Fitting a nanobody to a charged patch on an oxidoreductase

A surface crowded with both kinds of charge is an awkward place to bind. At this site on an NAD(P)-dependent oxidoreductase from Streptomyces, several arginines lie in and around a short strand, next to a helix bearing an aspartate and a glutamate. These groups are comfortable in water, and a binder must compensate for any water it displaces.

The target sequence: MATVGAAVRALGPAGPRVIHMGGGAGLLNDGGVRFFDAPGFPEEFKPYAIGQIQALDAYLALDEGVTWTYLSPPPVHFAPGERTGRYRTGLDRPVAGADGQARISYEDYAAALVDEIETPRHLNRRFTVG

The starting binder, a nanobody: QVQLQESGGGLVQAGGSLRLSCAASGSTFIILRTGWYRQAPGKQRELLASIFSKGSTLYADSVKDRFTISRDNAKNTVYLQINSLKPEDTAVYYCNSRVRLGNDLTEDYWGQGTQVTVSS

Folding the sequences together gives this model.
């Protein structure tokens, strides 16, 4: 990982800024259902997914005073790979490629975190990359 | 698509100065940062200076006393002022911009380079 949240603790007009490396299970599929709630979501990943969904809910419930950003990876295809420097951005739905699947390497996910630290574009919201 | 065009290189005597320009053109894009790099024959490309969308700048230690990066937003152009040039500054100078396109794609674009040659 090329980036950590410590780089984003500089004070801004709204106080400290937090960038959270989140989960993808709370993203919505084509039917508007969270991947966590869709048939076949693996039981072994549920505790991690629940924790990340609860964390997002906690961020969404924050009032002013803390500026936050939550970056969801794709729900399934998120693994070590190549650092290409290329990615697409979405909000509540995974960003699918030509094969219909959303994917990103850990390395490109890290590039997206660094981009958000250097140039904030998603204050007080969740976004995703693929 | 975005295109970057460098200009301002050339032959200069040691101690001289040049101003390099990186002009960006294309449809619907937001520049997240622009950096100036150089590559001498047989060496790896090195980052010299960056300017970010909010105007903050970073410099490599090797050049921070002699090089200045700046931006003219009206012209979509980033400049690198290179002063007190030495023969070891001889290289091809490149600009790179990290860009968010209108279809939410983020990627890097490179210019073709401009040659700077410093004679002793």
């Amino acid at each position: 990982m090329a980036t950590v949240g410590a780089a984003v603790r500089a004070l801004g007009p709204a106080g400290p800024r937090v960038i959270h490396m989140g989960g993808g299970a709370g993203l919505l599929n084509d039917g508007g259902v969270r991947f966590f709630d869709a048939p076949g979501f693996p039981e072994e990943f549920k505790p991690y997914a629940i924790g990340q969904i609860q964390a997002l809910d906690a961020y969404l419930a924050l009032d002013e005073g803390v500026t936050w950003t939550y970056l969801s990876p794709p729900p399934v295809h998120f693994a070590p790979g190549e650092r290409t420097g290329r990615y697409r951005t979405g909000l509540d739905r995974p960003v699918a490629g030509a094969d219909g699947q959303a994917r990103i390497s850990y390395e490109d996910y890290a590039a997206a975190l660094v981009d958000e630290i250097e140039t904030p574009r998603h204050l007080n919201r969740r976004f995703t990359v693929g | 698509q975005v295109q970057l065009q460098e200009s301002g290189g050339g032959l200069v005597q040691a101690g001289g100065s040049l101003r390099l320009s990186c002009a960006a053109s294309g449809s619907t894009f937001i520049i997240l940062r622009t950096g100036w790099y150089r590559q001498a024959p047989g060496k790896q490309r090195e980052l010299l200076a960056s300017i970010f969308s909010k105007g903050s700048t970073l410099y490599a230690d090797s050049v921070k006393d002699r090089f200045t990066i700046s931006r003219d937003n009206a012209k979509n152009t980033v400049y690198l002022q290179i002063n007190s040039l030495k023969p070891e500054d001889t290289a091809v100078y490149y600009c790179n911009s990290r860009v968010r396109l209108g279809n939410d794609l983020t990627e890097d674009y490179w210019g073709q380079g401009t040659q700077v040659t410093v004679s002793s």

All structures and binding outcomes here are computed predictions, not laboratory measurements. Residues are numbered sequentially along each chain, without an antibody numbering scheme. At each step, a script mutates the running best in its binding loops, CDR1, CDR2 or CDR3.

Q: What happens with glutamate in place of Asp108, in CDR3?

A: Predicted binding is reduced. Asp108 only grazes the target's Gly85, yet adding one carbon leaves the nanobody without a reliable pose. That faint contact does not explain the loss. The starting design stays.

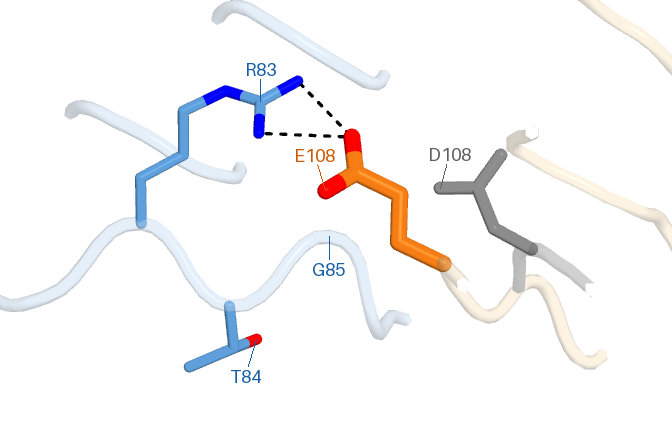
Glutamate (new, orange) in place of Asp108 (old, gray), with target residues Arg83, Thr84 and Gly85 in blue. These views use one predicted model apiece and draw its polar contacts as dashes; the discussion ignores those that don't recur across predictions.

Q: What if glutamate in place of Asp108 comes with isoleucine in place of Thr106, also in CDR3?

A: Predicted binding is essentially unchanged. Like threonine, Ile106 rests against the target's Tyr87 and shares a backbone hydrogen bond with it. Glu108 forms a salt bridge to the target's Arg83, while the binder's Arg33 loses one to Asp115. Isoleucine may offset the glutamate's cost, but neither mutation is kept.

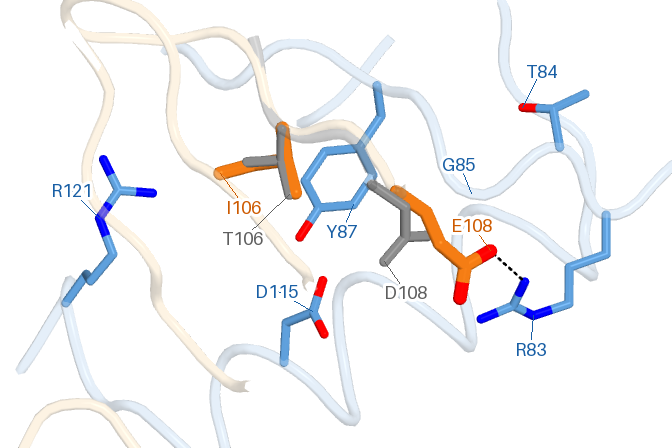
Isoleucine in place of Thr106 and glutamate in place of Asp108, with target Arg83, Gly85 and Tyr87.

Q: How about methionine in place of Leu32 in CDR1, with arginine in place of Ser53 in CDR2?

A: Predicted binding is sharply reduced. Leu32 lies against the target's Thr119 and makes a backbone hydrogen bond to it, while Ser53 just brushes that residue. The variant cannot be placed with confidence and is dropped. Longer side chains may fit poorly here, though neither can be blamed individually.

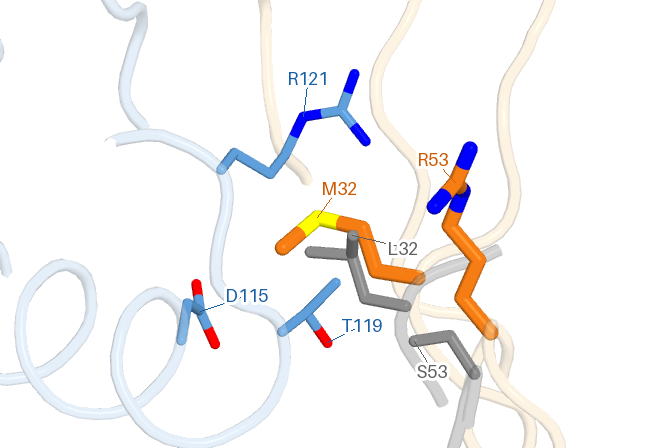
Methionine in place of Leu32 and arginine in place of Ser53, with target Asp115, Thr119 and Arg121.

Q: What does tyrosine in place of Asp104 do in CDR3?

A: It greatly reduces predicted binding. Asp104 sits against the target's Thr89, their backbones hydrogen bonded, and with tyrosine no dependable pose emerges. A bulky ring may disturb that pairing, or the negative charge may be missed among the target's arginines. Aspartate stays.

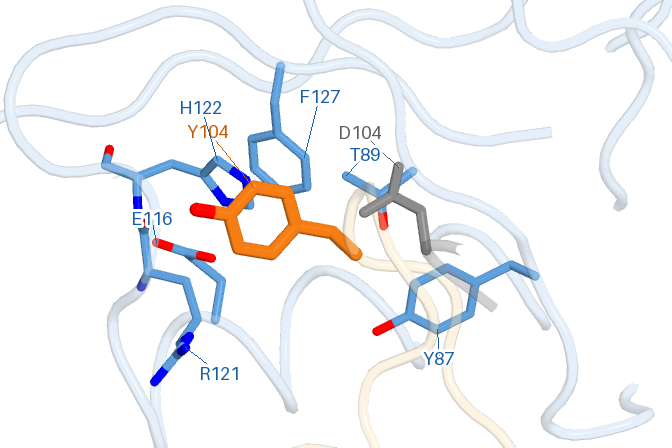
Tyrosine in place of Asp104, laid onto the earlier pose, with target Tyr87, Thr89 and Arg121.

Q: And leucine in place of Arg100, in the same loop?

A: Predicted binding is improved. Arg100 holds its positive charge near the target's Arg121, whereas leucine simply nestles against that residue. The likely benefit is trading repulsion for nonpolar contact, since arginine has a hydrocarbon stem beneath its charged tip. Leu100 joins the running best.

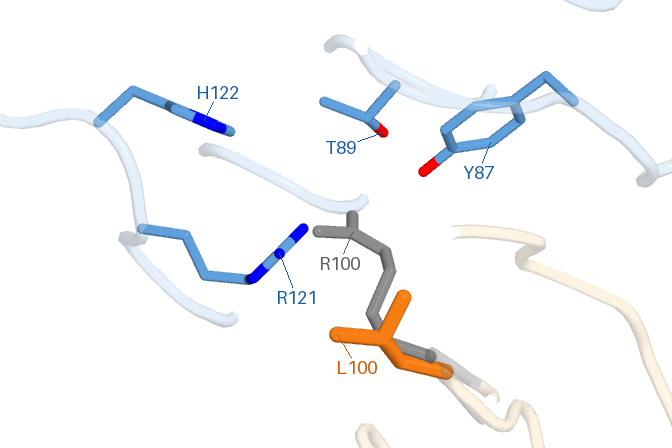
Leucine in place of Arg100, with target Tyr87, Thr89, Arg121 and His122.

Q: What follows from aspartate in place of Leu100?

A: Predicted binding is strongly reduced. Leucine's contact with the target's Arg121 gives way to an uncertain pose. An opposite charge looks attractive on paper, but aspartate is short and costly to strip of water, so this spot seems to prefer a nonpolar group. Leucine remains.

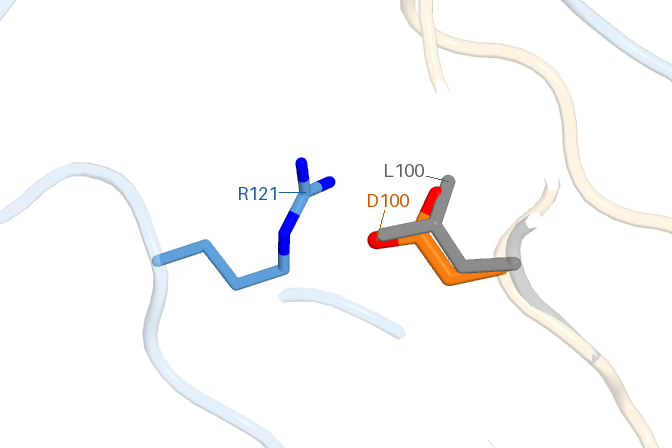
Aspartate in place of Leu100, laid onto the earlier pose, with target Arg121.

Q: What about arginine in place of Leu100, together with glutamate in place of Asn103 in CDR3?

A: The pair reduces predicted binding. Arg100 touches the target's Arg121, bringing like charges together again. The backbone hydrogen bond at binder position 103 moves from the target's Arg88 to Arg121, and the binder's Asp104 gains a salt bridge to Arg88. The renewed repulsion plausibly outweighs that gain, and both mutations are discarded.

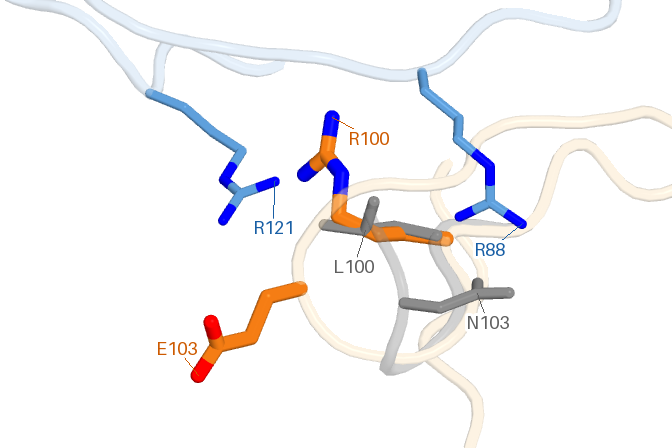
Arginine in place of Leu100 and glutamate in place of Asn103, with target Arg88 and Arg121.

Q: How does glycine in place of Leu105 fare in CDR3?

A: Predicted binding is reduced by a wide margin. Leu105 leans on the target's Arg88, and without it the model finds no convincing placement. Glycine removes the side chain and loosens the backbone, either of which could unsettle this stretch along the target's strand. Leucine is retained.

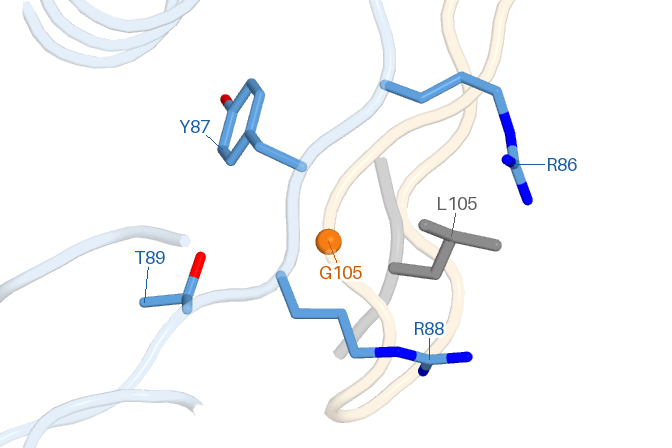
Glycine in place of Leu105, laid onto the earlier pose, with target Arg86, Tyr87, Arg88 and Thr89.

Q: What comes of asparagine in place of Thr106?

A: This step reduces predicted binding. Asparagine preserves the backbone bond and contact with the target's Tyr87, but the binder's Arg98 loses its close packing against Asp115. A more polar side chain may suit position 106 less well. The running best keeps threonine.

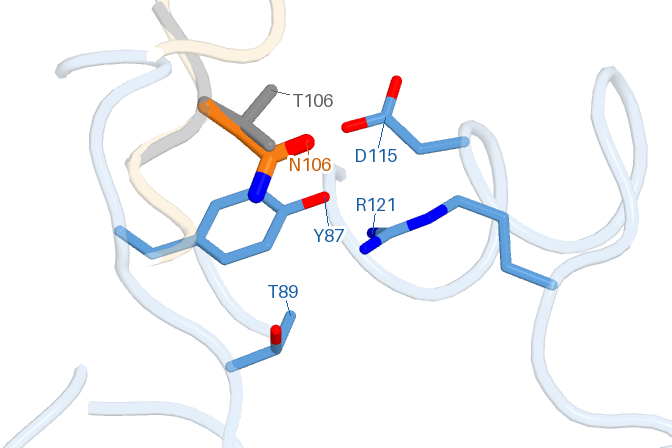
Asparagine in place of Thr106, with target Tyr87, Thr89, Asp115 and Arg121.

Q: What about lysine in place of Arg33 in CDR1, with aspartate in place of Asn103?

A: Together they improve predicted binding. Arg33 bridges to the target's Asp115 and Glu118 but lies near its positive Arg83. Lys33 keeps only the Glu118 bridge, and the binder's Arg98 now neighbors Arg83 instead. Position 103 switches its backbone hydrogen bond from the target's Arg88 to Arg121, and the binder's Asp104 gains a salt bridge to Arg88. The charges may be better matched overall, though the credit cannot be divided. Both mutations are carried forward.

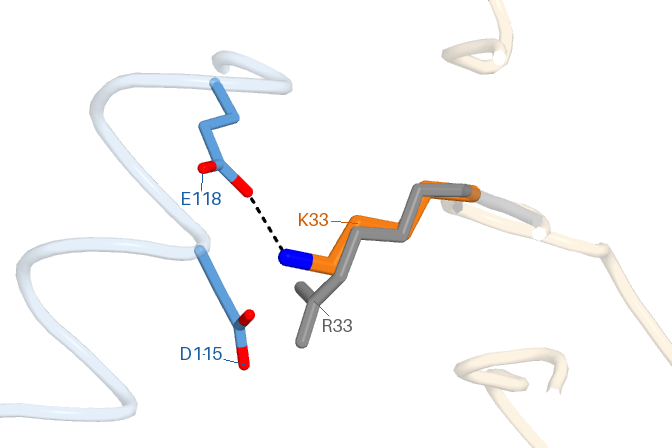
Lysine in place of Arg33, with target Asp115 and Glu118.

Q: What happens in CDR3 with phenylalanine in place of Leu105 and histidine in place of Glu107?

A: Predicted binding is heavily reduced. Leu105 lies across the target's Arg86 and Arg88, and Glu107 forms a salt bridge with Arg86. The variant has no trustworthy pose and is set aside. The larger side chain at 105, the lost charge at 107, or both could be responsible.

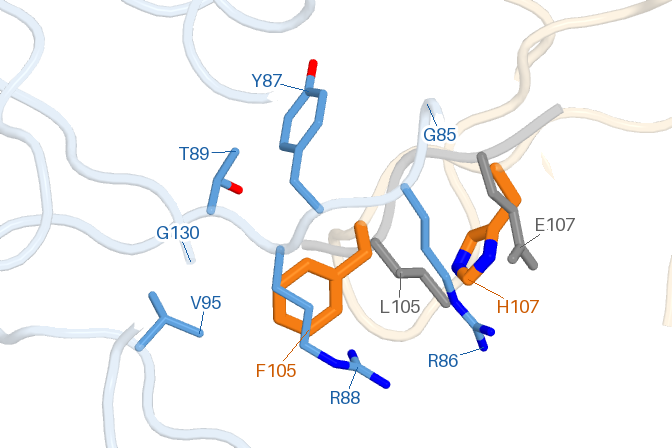
Phenylalanine in place of Leu105 and histidine in place of Glu107, laid onto the earlier pose, with target Arg86 and Arg88.

Q: And histidine in place of Arg98, near the start of CDR3?

A: Predicted binding is much reduced. Arg98 links two parts of the target, hydrogen bonding to the Gly85 backbone and forming a salt bridge with Asp115. Histidine manages only a contact with Gly85 and a hydrogen bond to Asp115. The binder's Lys33 also loses its bridge to Glu118 and ends up near the target's Arg83. Shorter and mostly neutral, histidine probably lacks the necessary reach and charge, and arginine stays.

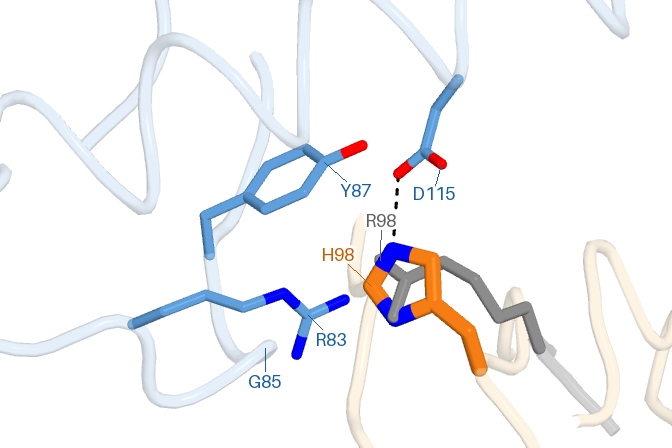
Histidine in place of Arg98, with target Arg83, Gly85, Tyr87 and Asp115.

Q: What does tyrosine in place of Thr106 do?

A: It improves predicted binding. Tyr106 keeps the backbone bond and contact with the target's Tyr87, extends over Thr89 and Asp115, and hydrogen bonds to Arg121. Its larger nonpolar surface is a plausible source of the gain. Tyr106 enters the running best.

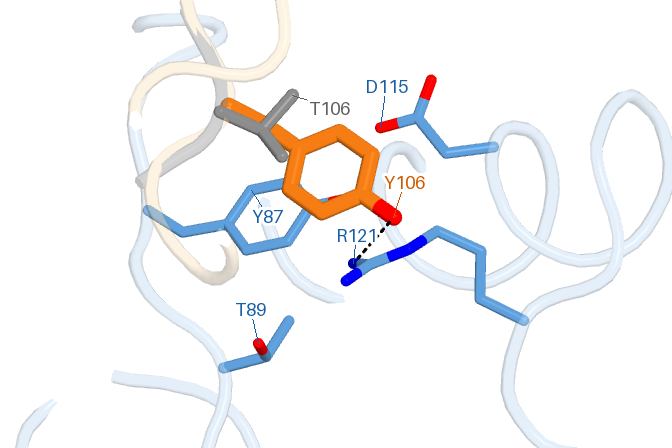
Tyrosine in place of Thr106, with target Tyr87, Thr89, Asp115 and Arg121.

Q: How does isoleucine in place of Tyr106 compare?

A: Predicted binding is about unchanged. Isoleucine retains only the interactions with the target's Tyr87, and the binder's Asp103 loses its backbone bond to Arg121. This suggests that nonpolar contact with Tyr87 matters more than tyrosine's additional partners. With no clear gain, Tyr106 stays.

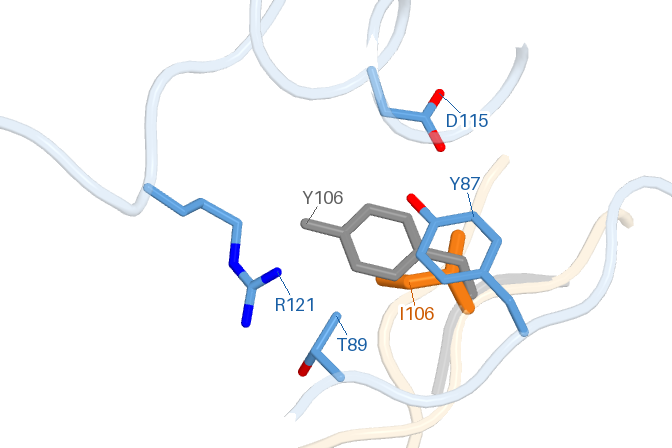
Isoleucine in place of Tyr106, with target Tyr87, Thr89, Asp115 and Arg121.

Q: What about methionine in place of Lys33, with serine in place of Tyr106?

A: Predicted binding is severely reduced, and the pose becomes uncertain. Methionine cannot supply lysine's salt bridge to the target's Glu118, and serine offers little surface to Tyr87. Either loss could matter, and neither mutation is kept.

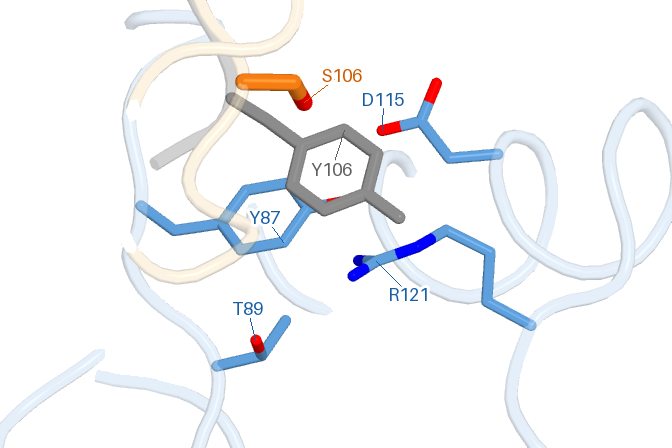
Serine in place of Tyr106, laid onto the earlier pose, with target Tyr87, Thr89, Asp115 and Arg121.

The overall best design has lysine in place of Arg33, leucine in place of Arg100, aspartate in place of Asn103 and tyrosine in place of Thr106. Its predicted binding is greatly improved over the start, and its interface is modelled with confidence.

Its sequence: QVQLQESGGGLVQAGGSLRLSCAASGSTFIILKTGWYRQAPGKQRELLASIFSKGSTLYADSVKDRFTISRDNAKNTVYLQINSLKPEDTAVYYCNSRVLLGDDLYEDYWGQGTQVTVSS

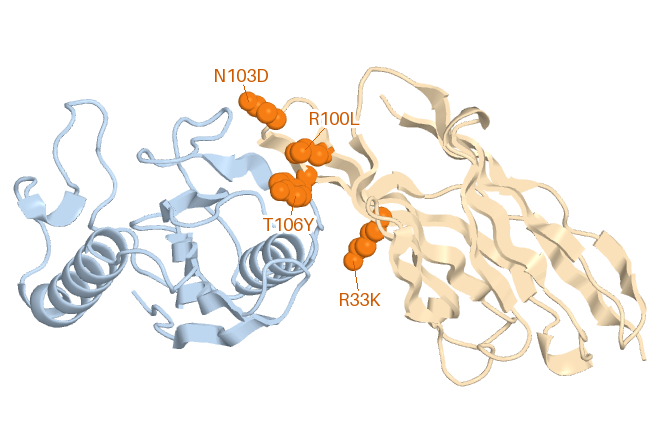
The whole final complex, with the target pale blue, the binder pale orange and side chains that differ from the start as orange spheres.

The predictions favor a CDR3 that pairs with the target's strand, binder positions 104 and 106 bonding backbone to backbone with Thr89 and Tyr87. They favor nonpolar surface despite the surrounding charge: tyrosine or isoleucine at 106 against the target's Tyr87, leucine at 100 against its Arg121, and leucine at 105 across its Arg86 and Arg88.

The favored charges have specific partners. The binder's Arg98 pairs with the target's Asp115, Asp104 with Arg88, and Glu107 with Arg86. Lys33, favored in combination with Asp103, pairs with the target's Glu118, which the binder's Phe52 also touches.

The predictions argue against arginine or aspartate at 100, histidine at 98, tyrosine at 104, glycine at 105, asparagine at 106, and glutamate at 108 on its own. In these models, a nearby target arginine is not reason enough to give the binder an acid.